# A minibinder against the helical face of an ANTAR domain

An asparagine offered its polar amide from among leucines and isoleucines on the helical face of this target, an ANTAR domain-containing protein from an Acidobacteriota bacterium. A 90-residue minibinder approached that face mainly through two helices. All structures and binding outcomes described here were computed predictions, not measurements.

Target sequence: MEIRVAERTSELEKTIAELRENQRQKRQLESERSALSDRLETRKLVDRAKGILQRELMITEEEAYSTIRRESQDRRKSMKEIAESIVLNDELKYPPPRPRAGESRH

Starting binder: MLEKEVISENELVVRAGNLSVYYFKNEEEISAEVDFGGEIYKVKAPRKASRTFKAKLYLLLIRVSLKLPKESYREINEIFSVIAEYYESQ

The asparagine was the target's N89. Each mutant was built on the current lead, the best design up to that point, and compared with it. All mutations were in the binder.

## The leucine-rich surface

The first mutant combined A55L and Y73L. In helix 1, A55 had grazed target L57, T67 and R70; in helix 2, Y73 had rested on target L92. With both introduced, predicted binding was impaired. No reliable binding mode emerged, so crowding at position 55 and loss of the aromatic ring remained only possible explanations.

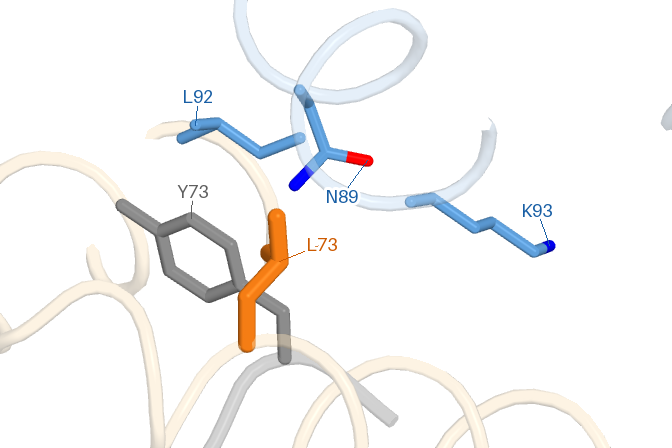
Y73L beside target N89, L92 and K93, with the old side chain gray, the new one orange and target residues blue. These views use one predicted model apiece and draw its polar contacts as dashes; the text goes by what most predictions agree on, which may be fewer bonds.

Next came K54Q and L59F in helix 1. K54 had lain against target L57 and hydrogen-bonded to its backbone, while L59 had met target T67, E71 and I86. Introduced into the current lead, the pair produced no net predicted change. Q54 lost the hydrogen bond and F59 additionally reached target I82, so a loss and a gain may have cancelled.

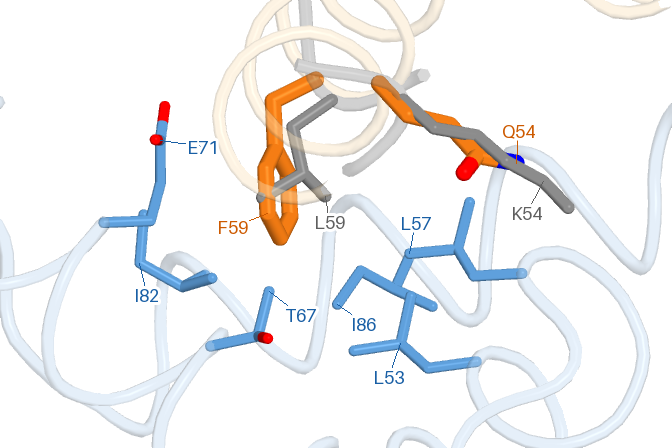
L59F and K54Q with target L53, L57, T67, E71, I82 and I86.

Y58L was paired with K70Q. In helix 1, Y58 had covered target L53, E56 and L57 and hydrogen-bonded to target K93; in helix 2, K70 had touched target L92. The predicted change in binding was a decrease. Placement became uncertain, perhaps because leucine offered neither tyrosine's broad ring nor its hydroxyl.

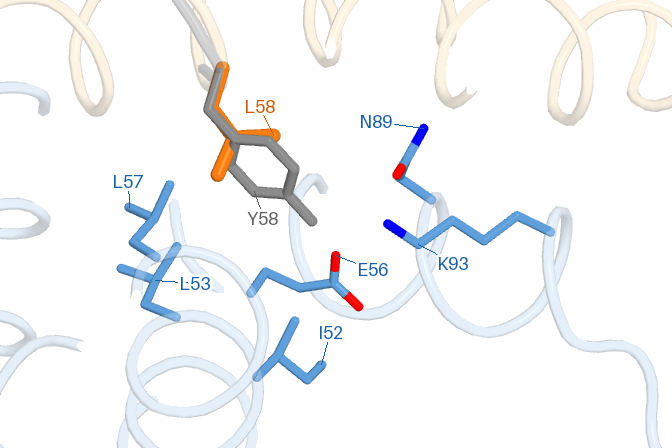
Y58L, overlaid on the earlier design's pose, near target L53, E56, L57 and K93.

Y58W and Y73W enlarged the tyrosines that had contacted target L57 and L92, respectively. Once both were in the sequence, predicted affinity was lower. The complex was poorly defined, but the result suggested that aromatic character alone was insufficient at one or both sites.

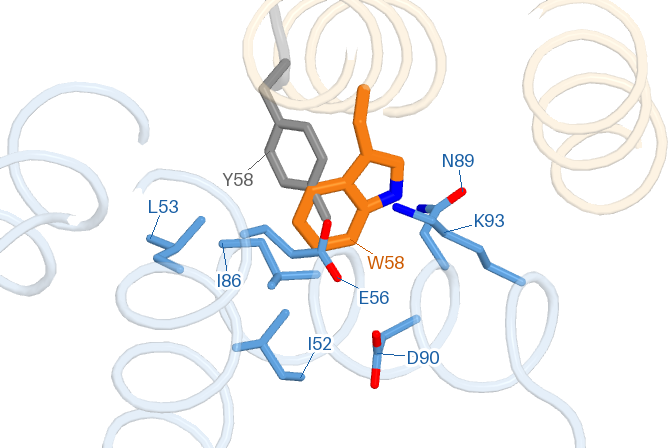
Y58W near target L53, E56, N89 and K93.

K54Y and Y58D replaced two residues that had leaned on target L57. Against the current lead, this mutant was predicted to bind more weakly, and its position was unresolved. Aspartate would plausibly suit neither the leucines nor acidic target E56. Every replacement of Y58 had fared worse, though always alongside another mutation.

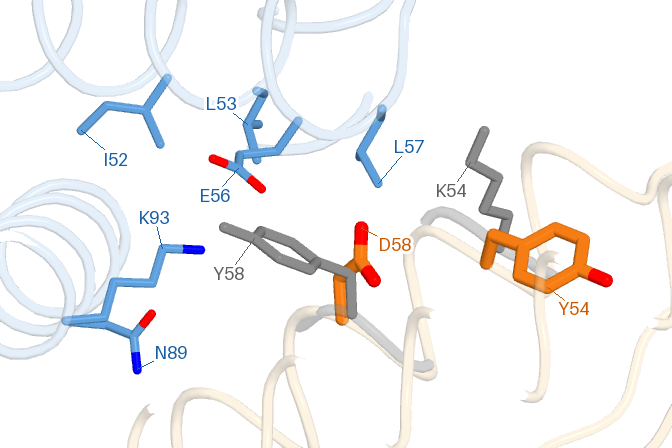
Y58D and K54Y, overlaid on the earlier design's pose, near target L53, E56, L57 and K93.

In helix 2, Y73S and F80M removed rings that had met target L92 and L57, respectively. The predicted verdict was essentially unchanged binding. With no dependable model of the complex, this was weak evidence that the rings were dispensable.

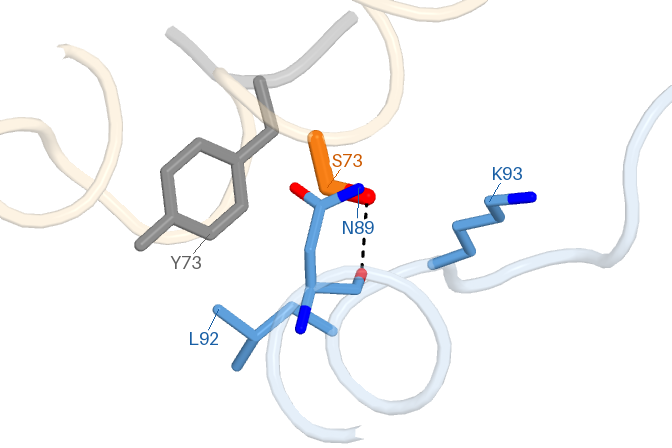
Y73S beside target N89, L92 and K93.

## The target's arginine and the binder's sheet

R63V and L66K altered helix 1, where R63 had pressed against target R75 despite their like charges, and L66 had touched target S85 and L88. With these introduced, predicted binding suffered, and no arrangement could be trusted. Any relief of repulsion may have been outweighed by putting lysine at a nonpolar contact, near target R75 and K77.

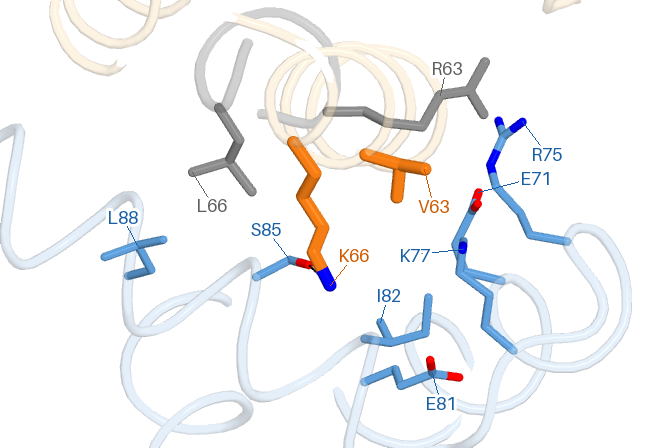
L66K and R63V near target E71, R75, K77, I82, S85 and L88.

V43L and K44R changed strand 5, where neither residue had consistently contacted the target. They produced no net change in predicted binding. The new side chains also stayed clear, as might be expected of conservative changes outside the interface.

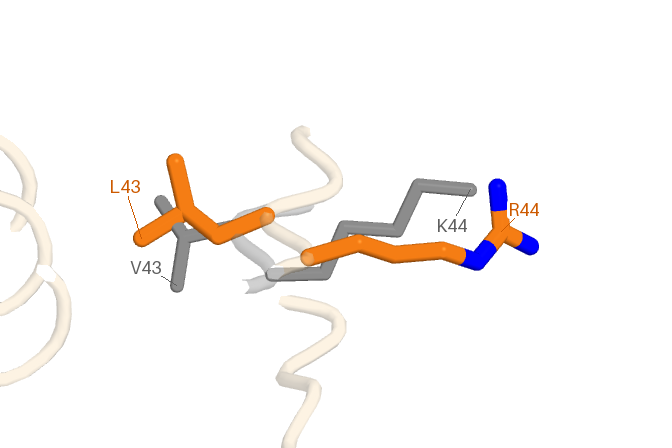
V43L and K44R, with no target residue close enough to draw.

## Around the target's S85 and N89

I62N and S65H both lay in helix 1. I62 had nestled against target S85, I86 and N89, and S65 had hydrogen-bonded to that same asparagine. The predicted change in binding was negligible. The mutant could not be placed with confidence, leaving this tolerance doubtful and unexplained.

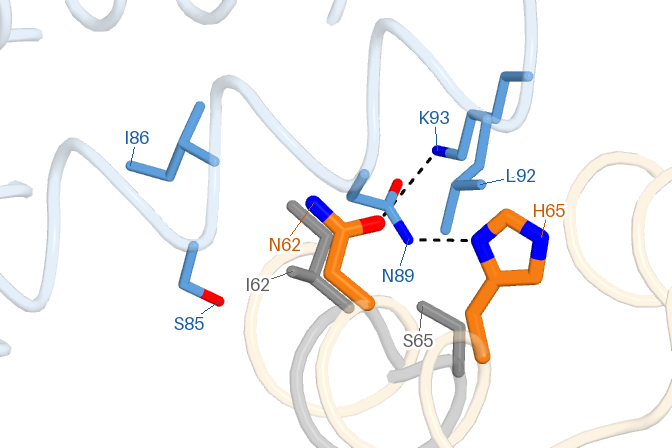
I62N and S65H near target S85, I86, N89 and L92.

R63H and K70R replaced residues that had touched target R75 and L92, respectively. Once they were present, predicted affinity was about the same. H63 hydrogen-bonded to target R75, and R70 kept the leucine contact. Binder R51 gained a hydrogen bond to the backbone of target M58, but binder S65 lost its bond to target N89, possibly an even trade.

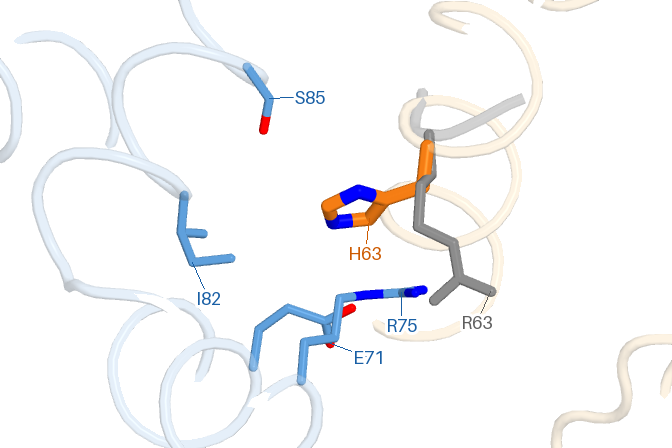
R63H with target E71, R75, I82 and S85.

L61Q and I62E changed adjacent helix 1 residues. L61 had made no lasting target contact, whereas I62 had sat against target S85, I86 and N89. Compared with the current lead, predicted binding was stronger, and both mutations were carried forward. E62 hydrogen-bonded to target S85 and N89 while still touching I86; Q61 only brushed N89. A carboxylate can accept bonds from both hydroxyl and amide groups, which probably helped, although its effect was not isolated.

The binder also shifted. Its R63 formed a salt bridge with target E71, its L66 reached target I82, and its K70 met target L88. The salt bridge between binder R51 and target E63 disappeared, as did binder K54's contacts with target L57.

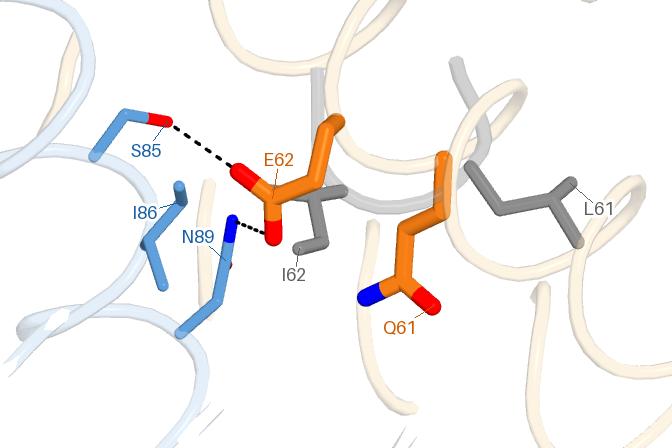
I62E and L61Q with target S85, I86 and N89.

## Along the two binding helices

L59W came with A84E. L59 now lay against target L57, while A84 in helix 2 had no persistent target contact. The predicted verdict was greatly reduced binding. No credible complex formed, so the contacts could not distinguish a poorly accommodated tryptophan from a disruptive glutamate.

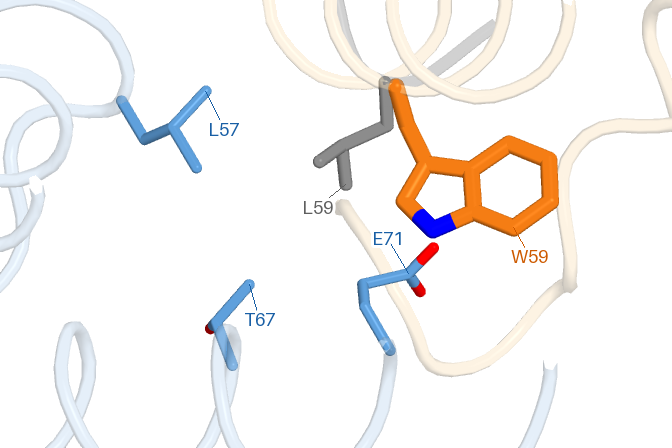
L59W, overlaid on the earlier design's pose, near target L57, T67 and E71.

S65K and R74K replaced a serine hydrogen-bonded to target N89 and a helix 2 arginine that skimmed target L92. With these introduced, predicted binding was severely impaired and the placement unreliable. Lysine may have fitted the serine's site badly, though histidine there had seemed neutral before the shift.

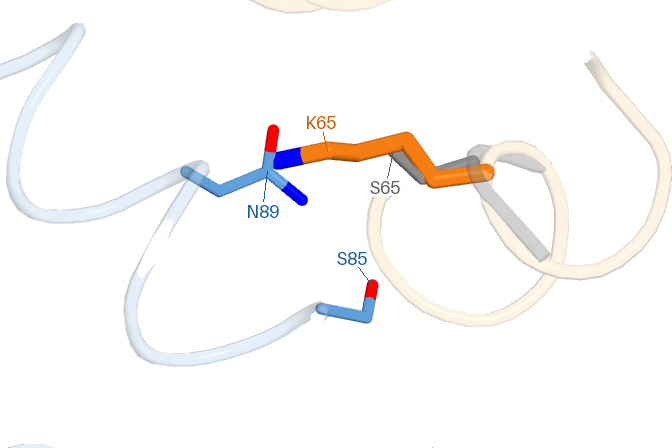
S65K, overlaid on the earlier design's pose, near target S85 and N89.

A55Y and R74W put large rings where the old residues had only grazed target L57 and L92, respectively. They produced a large predicted loss in binding. The binder found no well-defined position, so crowding was only a guess, albeit one consistent with the earlier A55L mutant.

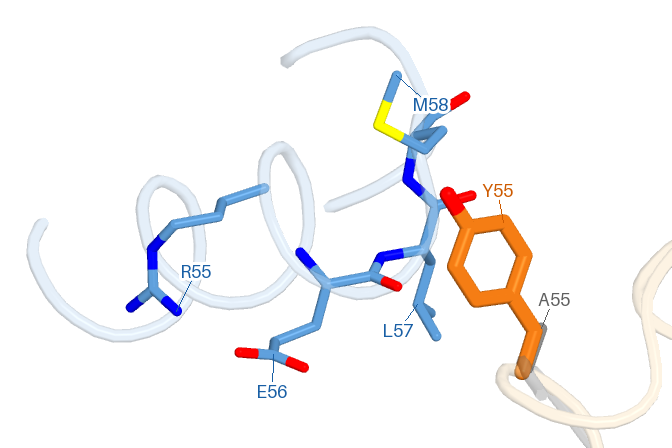
A55Y, overlaid on the earlier design's pose, near target R55, E56, L57 and M58.

E62H and Y73H changed two hydrogen-bonding residues. E62 had engaged target S85 and N89; Y73 had by now bonded to target S85 and lay across L88 and N89. The predicted change was a steep decrease in binding. The resulting model was uncertain, but histidine probably could not reproduce one or both polar geometries.

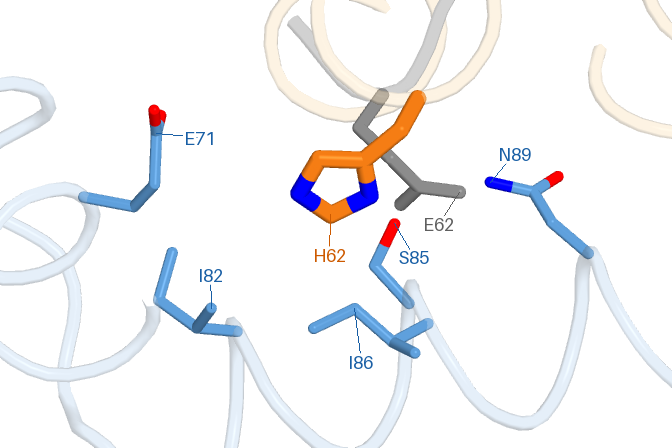
E62H near target E71, I82, S85, I86 and N89.

## The flank beside the target's E71 and R75

K56S and K67E removed helix 1 lysines that had lacked steady target contacts. Once both were in the sequence, predicted affinity was much higher, and this mutant became the current lead. Neither new residue made a steady contact either, although binder S50 gained a hydrogen bond to the backbone of target L57 and binder L66 reached target K77. Direct contacts did not explain the gain; less positive charge near target R75 and K77 may have contributed.

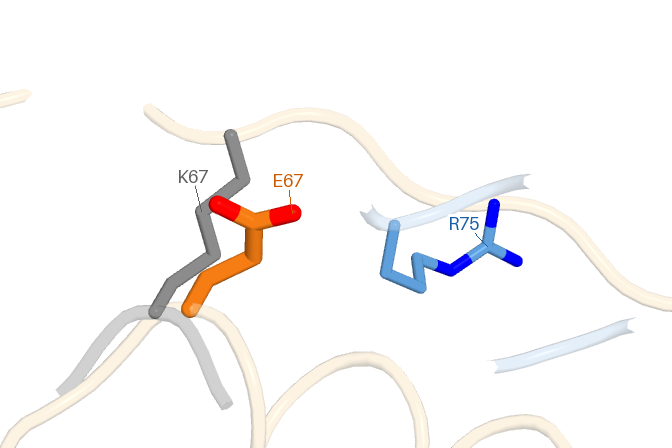
K67E with target R75.

L59W was then combined with R63L. L59 had only just reached target E71, while R63 had formed a salt bridge with that glutamate but pressed against like-charged target R75. Against the current lead, predicted binding was stronger, and both mutations were kept. W59 spread across target L53, L57, T67 and E71, and the backbone of L63 hydrogen-bonded to target R75. That arginine also gained a contact with binder L66 and a salt bridge with binder E67, while the recent S50 bond and L66's contact with target K77 were lost.

Broader packing and relief of repulsion probably outweighed the lost interactions. Since L59W had accompanied a large loss with A84E, its value seemed to depend on context, or that glutamate had been responsible.

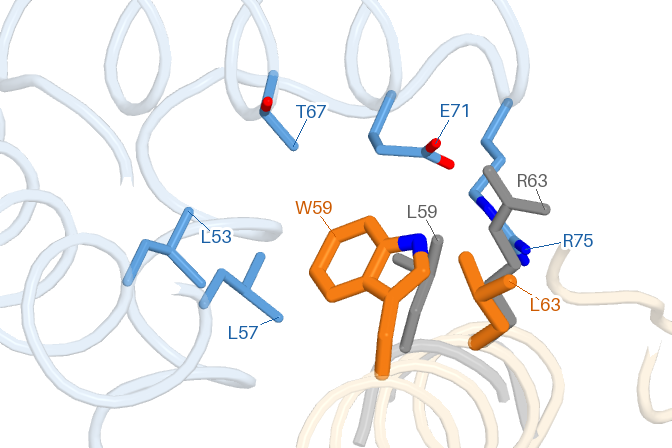
L59W and R63L with target L53, L57, T67, E71 and R75.

## The binder's hydroxyl groups

S65G and Y73F removed the hydroxyls that had bonded to target N89 and S85, respectively. The predicted verdict was greatly reduced binding. F73 kept the ring's contacts, G65 merely brushed target S85, and both hydrogen bonds vanished. Binder E62 also lost its packing against target S85, and binder L63 its backbone bond to target R75. The hydroxyls probably mattered in the shifted arrangement, though glycine may also have destabilized the helix.

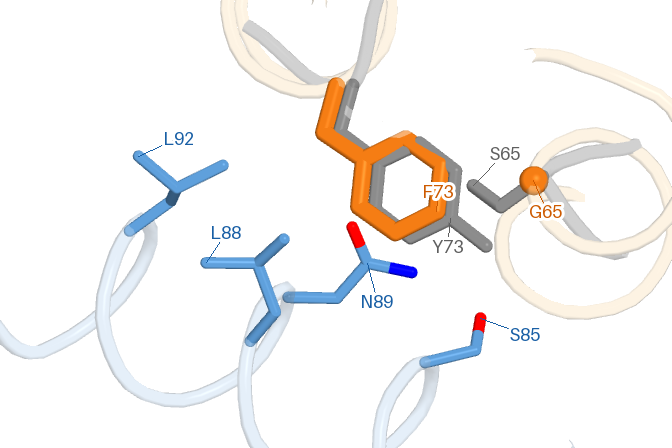
Y73F and S65G with target S85, L88, N89 and L92.

## The interface as a whole

The best design carried K56S, L59W, L61Q, I62E, R63L and K67E. It was predicted to bind far better than the starting design, through a confidently modelled interface.

Final binder: MLEKEVISENELVVRAGNLSVYYFKNEEEISAEVDFGGEIYKVKAPRKASRTFKASLYWLQELVSLELPKESYREINEIFSVIAEYYESQ

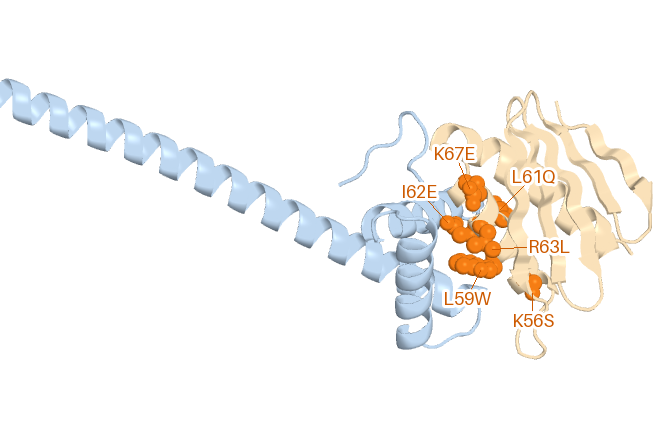
The final complex, with the target pale blue, the binder pale orange and side chains that differ from the start shown as orange spheres.

The predictions favored aromatic cover from binder Y58 and W59 over target L53 and L57, with a small alanine at binder position 55. Target S85 and N89 suited well-placed polar partners: binder E62, S65 and Y73. Around target R75, the favored binder residues were nonpolar L63 and L66 and acidic E67.

The predictions disfavored bulk at binder position 55, replacement of Y58, positive charge near target R75, and loss of the polar groups at binder positions 62, 65 and 73 once their network had formed. Because every mutant carried two mutations, each of these preferences remained an inference.